# A nanobody against a carboxymuconolactone decarboxylase-like protein

Target, a carboxymuconolactone decarboxylase-like domain-containing protein from Mycosphaerellales: MTDRLPPVKREDLPLSEQGSFDSLADLAGNLFGPPEQSPFVYRRASDDAFVGPFPLFLAAPEAGEHSMALFGKIGAIPGLPPDAREVAILTVGAHYQAAYELYAHVNVAKKKVEMAEEIVDAIARGEKPEVMNEECDVAYEAAKYLVGTPGPLPKELWERSMKVFGKQGTVVLVHYVGAYAYTCIMLNAMDCPVPEDE

Starting nanobody, numbered sequentially along the chain: EVQLVESGGGLVQAGGSLRLSCAASGFTLSEAITTWYRQAPGKEREWVAAIDIDGDTYYADSVKGRFTISRDNSKNTVYLQMNSLKPEDTAVYYCNVERGFGFFFYDLYWGQGTQVTVSS

Structure prediction before any mutation:
Amino acid sequence: MTDRLPPVKREDLPLSEQGSFDSLADLAGNLFGPPEQSPFVYRRASDDAFVGPFPLFLAAPEAGEHSMALFGKIGAIPGLPPDAREVAILTVGAHYQAAYELYAHVNVAKKKVEMAEEIVDAIARGEKPEVMNEECDVAYEAAKYLVGTPGPLPKELWERSMKVFGKQGTVVLVHYVGAYAYTCIMLNAMDCPVPEDE
Amino acid sequence: EVQLVESGGGLVQAGGSLRLSCAASGFTLSEAITTWYRQAPGKEREWVAAIDIDGDTYYADSVKGRFTISRDNSKNTVYLQMNSLKPEDTAVYYCNVERGFGFFFYDLYWGQGTQVTVSS
């Protein structure tokens, strides 16, 4: 159990902050679906406490709410296929070794996107799978470079991405990498654990 | 159970028009992102147009100015109006729905598809 930012129950917040809890709960419900139907735990079933990055969002609720709203809008932009999204997300998660992010998105990739388990598990371990379609290969290489290498994305990777995703899909890929780098840094700053399996 | 039913496909001459429909049951389209995709034989499935929960619309460059996506909340249906059709538009068109804002991507549903054939 981490002592940094523990799980947050609504009733443990001052009355003045409970509105922010409710707003964040509504946003999370829109992004992840109802907690009981989510492929990963973001609210504990026993006491309805927020886990994952949400205690940090709640500690600065205006920034947290705006971050979640931005993430929702990024998710609405078409052009990046679901499997390529999860490849990018898991590549970022593996780079940062963000345990909660990897836990959550291994479950999304396997259960909701129905990606091959060998591919998902390899990326989560920080290994490039031997065989992926071209879109996923580009997403992997671009995400890995962007989080691991200072400086501009190489022209060759930019051009590959433009070929397979077009301009809009390439921009969406960049947004996903940035958004998940932001989230992974937050999770690591609070030493966020993987929730217990029950 | 979520079901998506596409309709409105058919055979049309180049320059003609068709209107595709995606009718949903089991959830509310105004609370979801709806994207039309198409797939021609031997090619990858590609996105064509999308409408989000705020009503903002997005179009692939190949269809901008010719196609219009819209949503009728009273009928729980999304439409794709396709004008100035070209032989290159020939494909099976699929309706795809993502519940919520989709950033953490929770639920993804596909219709069965409707054939559009544009003859020269």
């Amino acid at each position: 159990m981490t002592d940094r930012l523990p799980p947050v129950k609504r009733e443990d917040l001052p009355l003045s902050e409970q509105g922010s809890f409710d707003s964040l709960a509504d946003l999370a419900g829109n992004l992840f679906g109802p907690p009981e139907q989510s492929p990963f735990v973001y609210r504990r079933a026993s006491d309805d406490a927020f886990v994952g990055p949400f205690p940090l969002f709640l500690a600065a609720p205006e920034a947290g709410e705006h971050s979640m709203a931005l993430f929702g809008k990024i998710g609405a932009i078409p052009g990046l296929p679901p499997d390529a999204r999860e490849v990018a997300i898991l590549t970022v998660g593996a780079h940062y070794q963000a345990a909660y992010e990897l836990y959550a998105h291994v479950n999304v990739a396997k259960k909701k996107v129905e990606m091959a388990e060998e591919i998902v598990d390899a990326i989560a371990r920080g290994e490039k799978p031997e065989v992926m379609n071209e879109e996923c290969d580009v997403a992997y290489e671009a995400a890995k470079y962007l989080v691991g290498t200072p400086g501009p994305l190489p022209k060759e990777l930019w051009e590959r991405s433009m070929k397979v995703f077009g301009k809009q899909g390439t921009v969406v890929l960049v947004h996903y990498v940035g958004a998940y780098a932001y989230t992974c840094i937050m999770l690591n700053a609070m030493d966020c654990p993987v929730p217990e399996d029950e | 159970e979520v079901q998506l039913v596409e309709s409105g496909g058919g055979l049309v001459q180049a320059g003609g028009s068709l209107r595709l429909s995606c009718a949903a049951s089991g959830f509310t389209l105004s609370e979801a992102i709806t994207t039309w995709y198409r797939q021609a034989p031997g090619k990858e499935r590609e996105w064509v147009a999308a409408i989000d929960i705020d009503g903002d619309t997005y179009y692939a460059d190949s269809v901008k100015g010719r196609f219009t996506i819209s949503r009728d909340n009273s009928k729980n249906t999304v439409y794709l109006q396709m004008n100035s059709l070209k032989p290159e538009d020939t494909a099976v068109y699929y309706c795809n729905v993502e519940r919520g804002f989709g950033f953490f991507f929770y639920d993804l549903y596909w219709g069965q598809g409707t054939q559009v054939t544009v003859s020269s």

Every structure here, and every gain, loss or tie in binding, is computed rather than measured.

## The loops and the target's Lys73

The first variant gives the binder arginine in place of Asp54, methionine in place of Phe101, tryptophan in place of Phe103 and methionine in place of Tyr106. Asp54, in CDR2, pairs with target Lys73. In CDR3, Phe101 grazes the target, while Phe103 and Tyr106 rest on its Tyr180 and Lys112. Binding is expected to fall below the starting baseline. Trp103 reaches widely among the target's aromatics, but all of CDR2's salt bridges to Lys73 disappear, perhaps through repulsion by arginine.

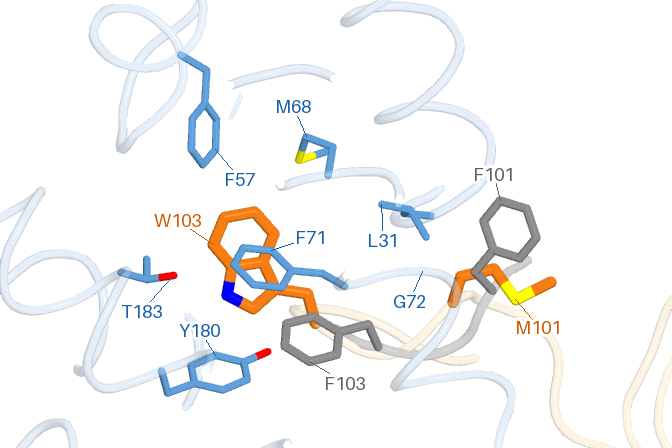
Tryptophan in place of Phe103 and methionine in place of Phe101 near target Phe71, Gly72 and Tyr180, with old side chains gray, new ones orange and target residues blue. These views use one predicted model apiece and draw its polar contacts as dashes; only those that persist from model to model count as bonds in the text.

Next come valine in place of Ile33, a CDR1 residue against target Ala76, and glycine in place of Asp54, the Lys73 partner. The predicted verdict is a loss. Valine still reaches Ala76, so the missing salt bridge is the more visible cost, though neither mutation is tested alone.

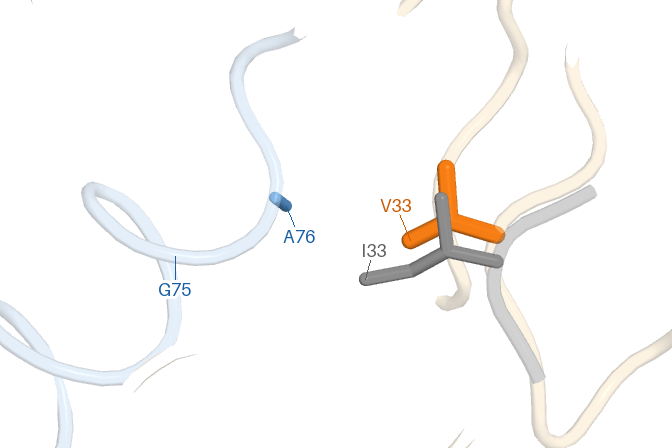
Valine in place of Ile33, beside target Gly75 and Ala76.

Another variant has glutamate in place of Asp52, aspartate in place of both Glu98 and Phe105, and leucine in place of Tyr106. Asp52 pairs with target Lys73 and Glu98 with target Arg85, while both aromatics lean on target Lys112. These mutations make the binder weaker in the prediction. Glu52 keeps its partner, but Asp98 loses Arg85, probably for lack of reach. Asp105 also puts a charge against the target's nonpolar Phe32.

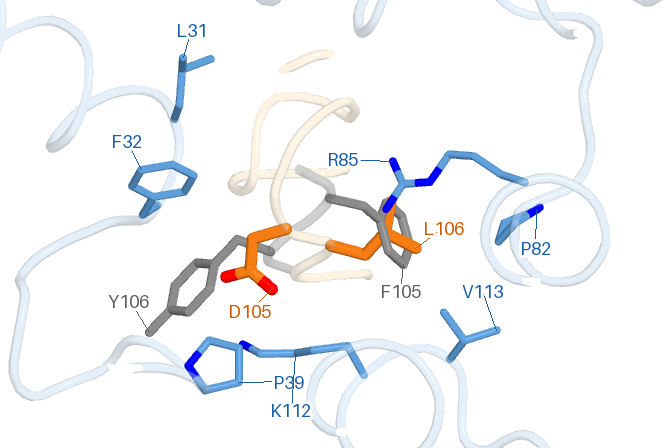
Aspartate in place of Phe105 and leucine in place of Tyr106, with target Phe32, Pro82, Arg85 and Lys112.

With arginine in place of Asp56, another partner of target Lys73, and proline in place of Tyr106, which lies on target Lys112, binding is expected to stay about level. The baseline stands. Arg56 finds no lasting partner, binder Asp52 also releases Lys73, and Pro106 only brushes target Arg85. The lost contacts may be dispensable, or offset by new ones such as framework Glu44 against target Asn133.

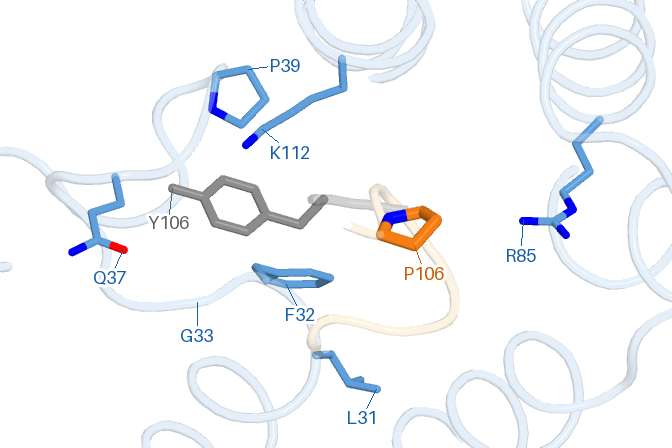
Proline in place of Tyr106, with target Phe32, Arg85 and Lys112.

## CDR2 and the CDR3 tip

This variant carries methionine in place of Ala50, which sits against target Pro78, and leucine in place of Gly100, which has no stable contact. The computed verdict is a large loss. No reliable binding geometry emerges, so contacts cannot explain it. Either bulkier side chain might crowd the interface, or CDR3 may need glycine's flexibility.

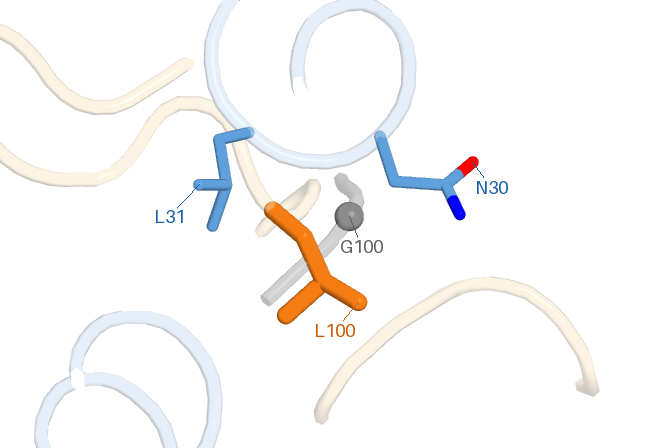
Leucine in place of Gly100 near target Asn30 and Leu31, with the variant laid onto the earlier design's pose.

Now take valine in place of Asp56, which pairs with target Lys73, and serine in place of Phe101, which skims target Leu31, Gly72 and Gly75. The pair makes the binder stronger in the prediction and becomes the baseline. Both new side chains touch only lightly, but binder Gly102 gains a backbone hydrogen bond to target Tyr176, and Phe104 reaches target Phe71. Shedding an underused ring may let CDR3 settle, though valine could contribute too.

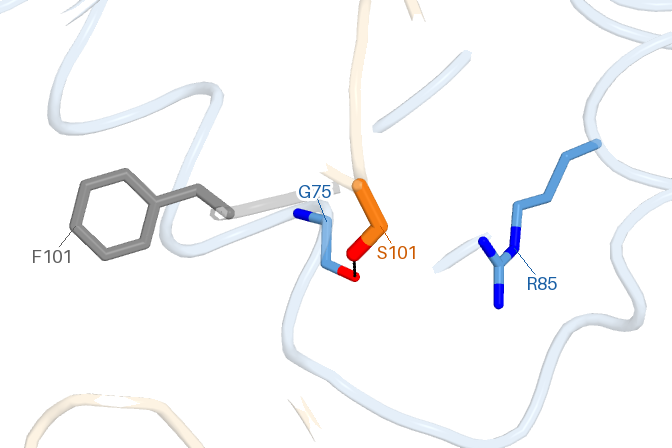
Serine in place of Phe101 near target Gly75 and Arg85, with the old binder laid onto the new pose.

The following variant has valine in place of Tyr58, glutamine in place of Gly102 and tryptophan in place of Phe104. Tyr58 covers target Ile77 and Pro78, Gly102 bonds to target Tyr176, and Phe104 nestles among target Phe32, Phe40, Phe71 and Tyr180. Binding is expected to drop sharply. Val58 and Trp104 both find packing partners, but the Tyr176 bond goes, as do binder Trp47's contact with Pro78 and Asp54's salt bridge. The loop may struggle to accommodate both larger residues here.

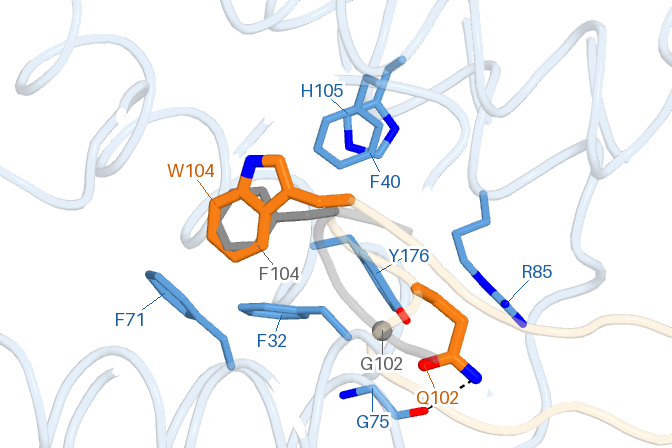
Tryptophan in place of Phe104 and glutamine in place of Gly102, with target Phe32, Phe71, Arg85 and Tyr176.

Valine in place of Tyr58 and tryptophan in place of Phe104 return, replacing the same contacts, now with serine in place of Tyr106, which in this baseline lies on target Val108 and Val113. The predicted verdict is a gain, and all three are carried forward. Trp104 sits against target Phe32, Met68 and Phe71, and Val58 against Pro78 and Gln168. Binder Asp54 again loses Lys73, so that bridge seems expendable. Keeping Gly102, shrinking residue 106, or both may give tryptophan room.

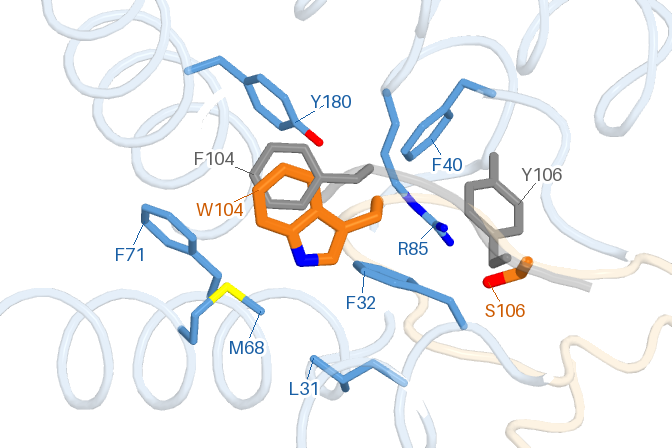
Tryptophan in place of Phe104 and serine in place of Tyr106, with target Phe32, Met68, Phe71 and Arg85.

## Around the target's Pro78 and Pro82

Here we have valine in place of Ile33, glycine in place of Asp52 and methionine in place of Leu108. The first two positions touch target Pro78, Ile33 also meets Ala76, and Leu108, at the base of CDR3, covers target Pro82 and Val113. These mutations leave the binder weaker in the model. Methionine keeps leucine's partners, but Val33 and Gly52 hardly reach theirs, suggesting that the cover over Pro78 has become too thin.

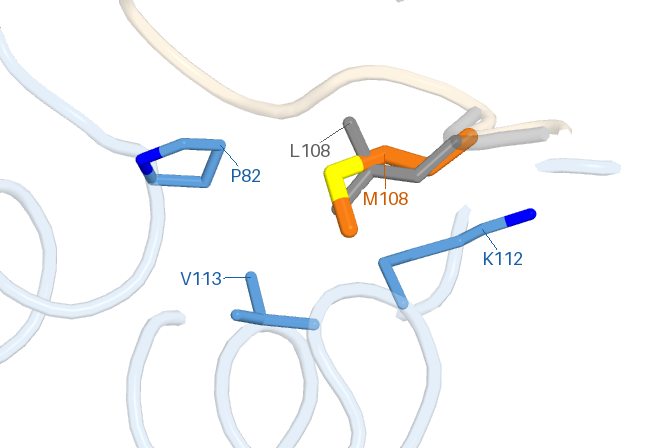
Methionine in place of Leu108, with target Pro82, Lys112 and Val113.

Consider leucine in place of Asp52, aspartate in place of Ser101 and proline in place of Leu108, whose original side chains meet target Pro78, Leu31 and the Pro82–Val113 patch, respectively. Binding is expected to decrease greatly. Leu52 makes only glancing contact, while the others keep their partners, which hardly explains so large a drop. Charge beside Leu31 or proline's backbone constraint could be responsible.

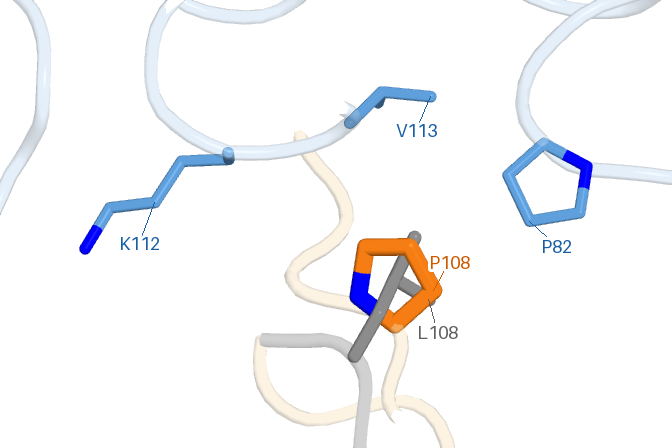
Proline in place of Leu108, with target Pro82, Lys112 and Val113.

## CDR3 and the aromatic pocket

The next variant combines glutamine in place of Glu98, tyrosine in place of Phe103 and proline in place of Leu108. Glu98 pairs with target Arg85, Leu108 covers target Pro82, and Phe103 fills a pocket of target Phe71, Ile74, Tyr176, Ala179 and Tyr180. The computed verdict is a heavy loss. The binder shifts, Gln98 and Pro108 disengage, and Tyr103 moves out to target Leu31 and Phe32. The pocket may reject a hydroxyl, although the lost charge and the proline are also suspects.

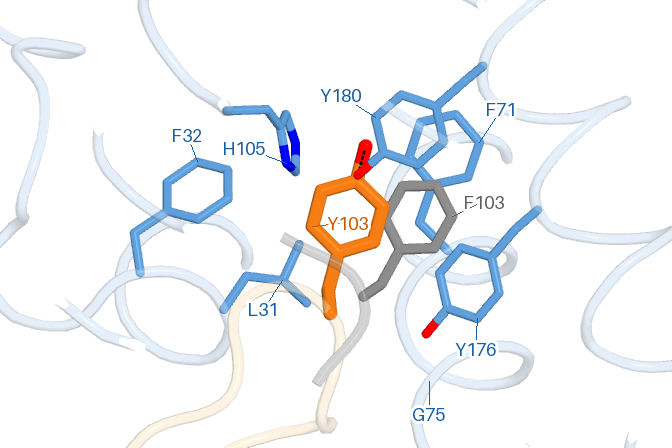
Tyrosine in place of Phe103, with target Leu31, Phe32, Phe71, Tyr176 and Tyr180.

Then come tryptophan in place of Ile33, tyrosine in place of Ser101, leucine in place of Phe103 and glutamate in place of Asp107. The originals engage, in order, the target's Ala76 and Pro78, its Leu31, the pocket, and Lys112 by a salt bridge. The set makes predicted binding far weaker. No dependable complex forms, so crowding by the new rings and an underfilled pocket remain guesses.

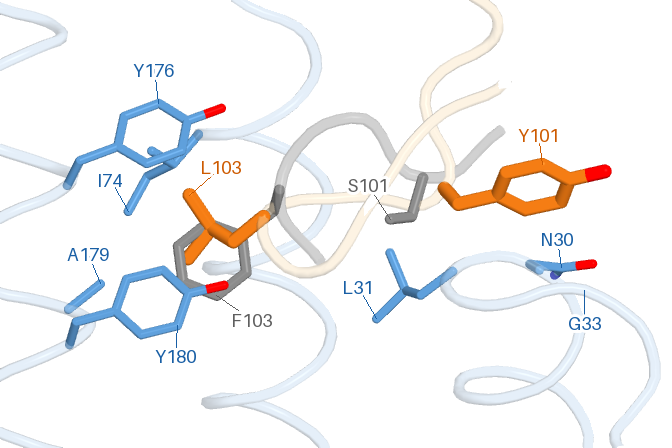
Leucine in place of Phe103 and tyrosine in place of Ser101, with target Leu31, Ile74, Tyr176 and Tyr180.

## The pocket rim and the outer loops

This variant introduces phenylalanine in place of Leu29, serine in place of both Asp52 and Ile53, and glutamine in place of Gly102. Leu29 and Ile53 have no regular target partner, Asp52 touches target Pro78, and Gly102's backbone bonds to target Arg85 and Tyr176. Binding is expected to increase, making this the baseline. Gln102 gives up those bonds, yet Ser52 holds Pro78, Trp104 adds target Phe54, and framework Trp47 gains target Phe165 and a hydrogen bond to Val164's backbone. The binder seems to reseat, with no single mutation clearly responsible. Glutamine's earlier poor showing apparently depended on context.

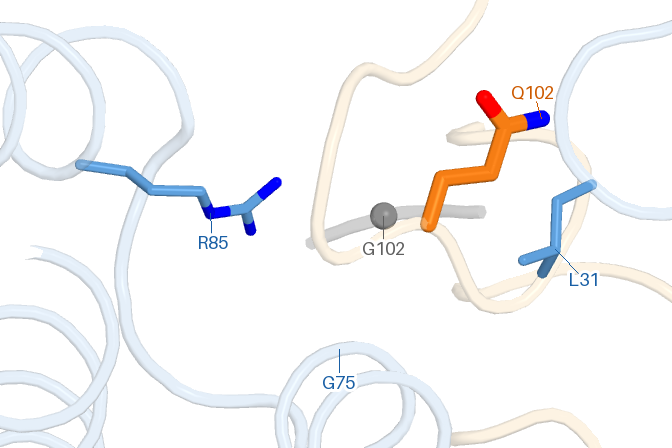
Glutamine in place of Gly102, with target Leu31, Gly75 and Arg85.

Take serine in place of Val56, isoleucine in place of Ser101, phenylalanine in place of Trp104 and alanine in place of Phe105. The first two barely reach the target. Trp104 lies against target Phe32, Phe54, Met68 and Phe71, and Phe105 spans target Phe32, Pro39, Phe40, Val108 and Lys112. The predicted verdict is a large loss. Phe104 still packs, but Ala105 abandons most of its patch and binder Trp47 loses its recent gains. Reduced hydrophobic burial is the likeliest cause.

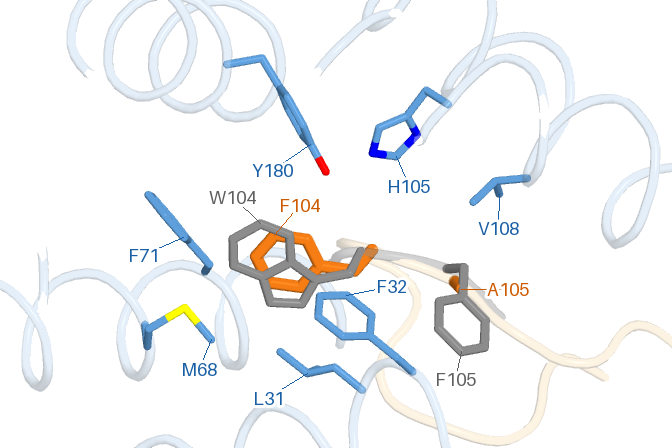
Phenylalanine in place of Trp104 and alanine in place of Phe105, with target Phe32, Met68, Phe71 and Val108.

Isoleucine in place of Thr28 and glycine in place of Glu31 alter CDR1 positions with no persistent target contact. They leave the binder about as strong in the prediction and are not kept. The new residues also stay clear of the target, which probably explains the tie.

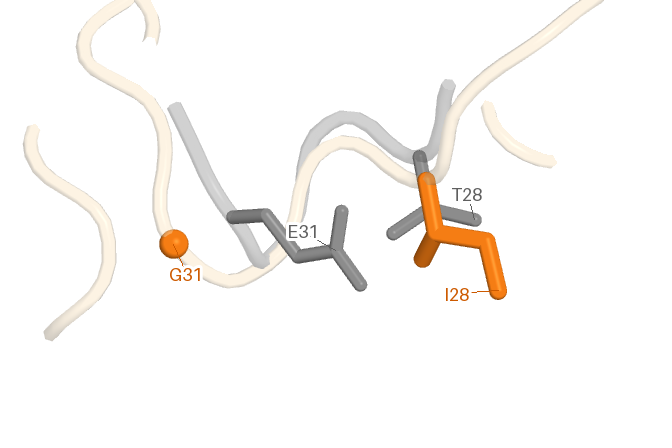
Isoleucine in place of Thr28 and glycine in place of Glu31, with no target residue near enough to draw.

## What the target wants

The best design has a confidently modelled interface and is predicted to bind far better than the start. It carries Phe29, Ser52, Ser53, Val56, Val58, Ser101, Gln102, Trp104 and Ser106.

Its sequence: EVQLVESGGGLVQAGGSLRLSCAASGFTFSEAITTWYRQAPGKEREWVAAISSDGVTVYADSVKGRFTISRDNSKNTVYLQMNSLKPEDTAVYYCNVERGSQFWFSDLYWGQGTQVTVSS

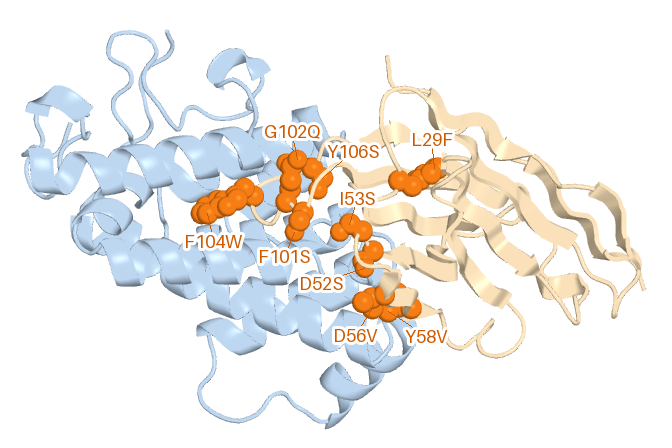
The final complex, target pale blue and binder pale orange, with side chains that differ from the start as orange spheres.

The predictions favor an aromatic CDR3 tip: Phe103 in the pocket by target Tyr176 and Tyr180, Trp104 against target Met68 and Phe71, and Phe105 across target Phe40 and Val108. Small serines at 101 and 106 suit its flanks. At the loop's base, they favor Glu98 and Asp107 opposite target Arg85 and Lys112, with Leu108 on target Pro82 and Val113.

Around target Pro78, modest side chains fare best in the models: Ile33, Ser52 and Val58, with Trp47 on nearby target Phe165. CDR2's salt bridges to target Lys73 appear optional.

The predictions argue against replacing Phe103 or Glu98, stripping the ring from 105, shortening Ile33, putting proline at 108, enlarging Ser101, or adding bulk at 50 and 100 together. Because every variant combines mutations, these preferences remain inferences.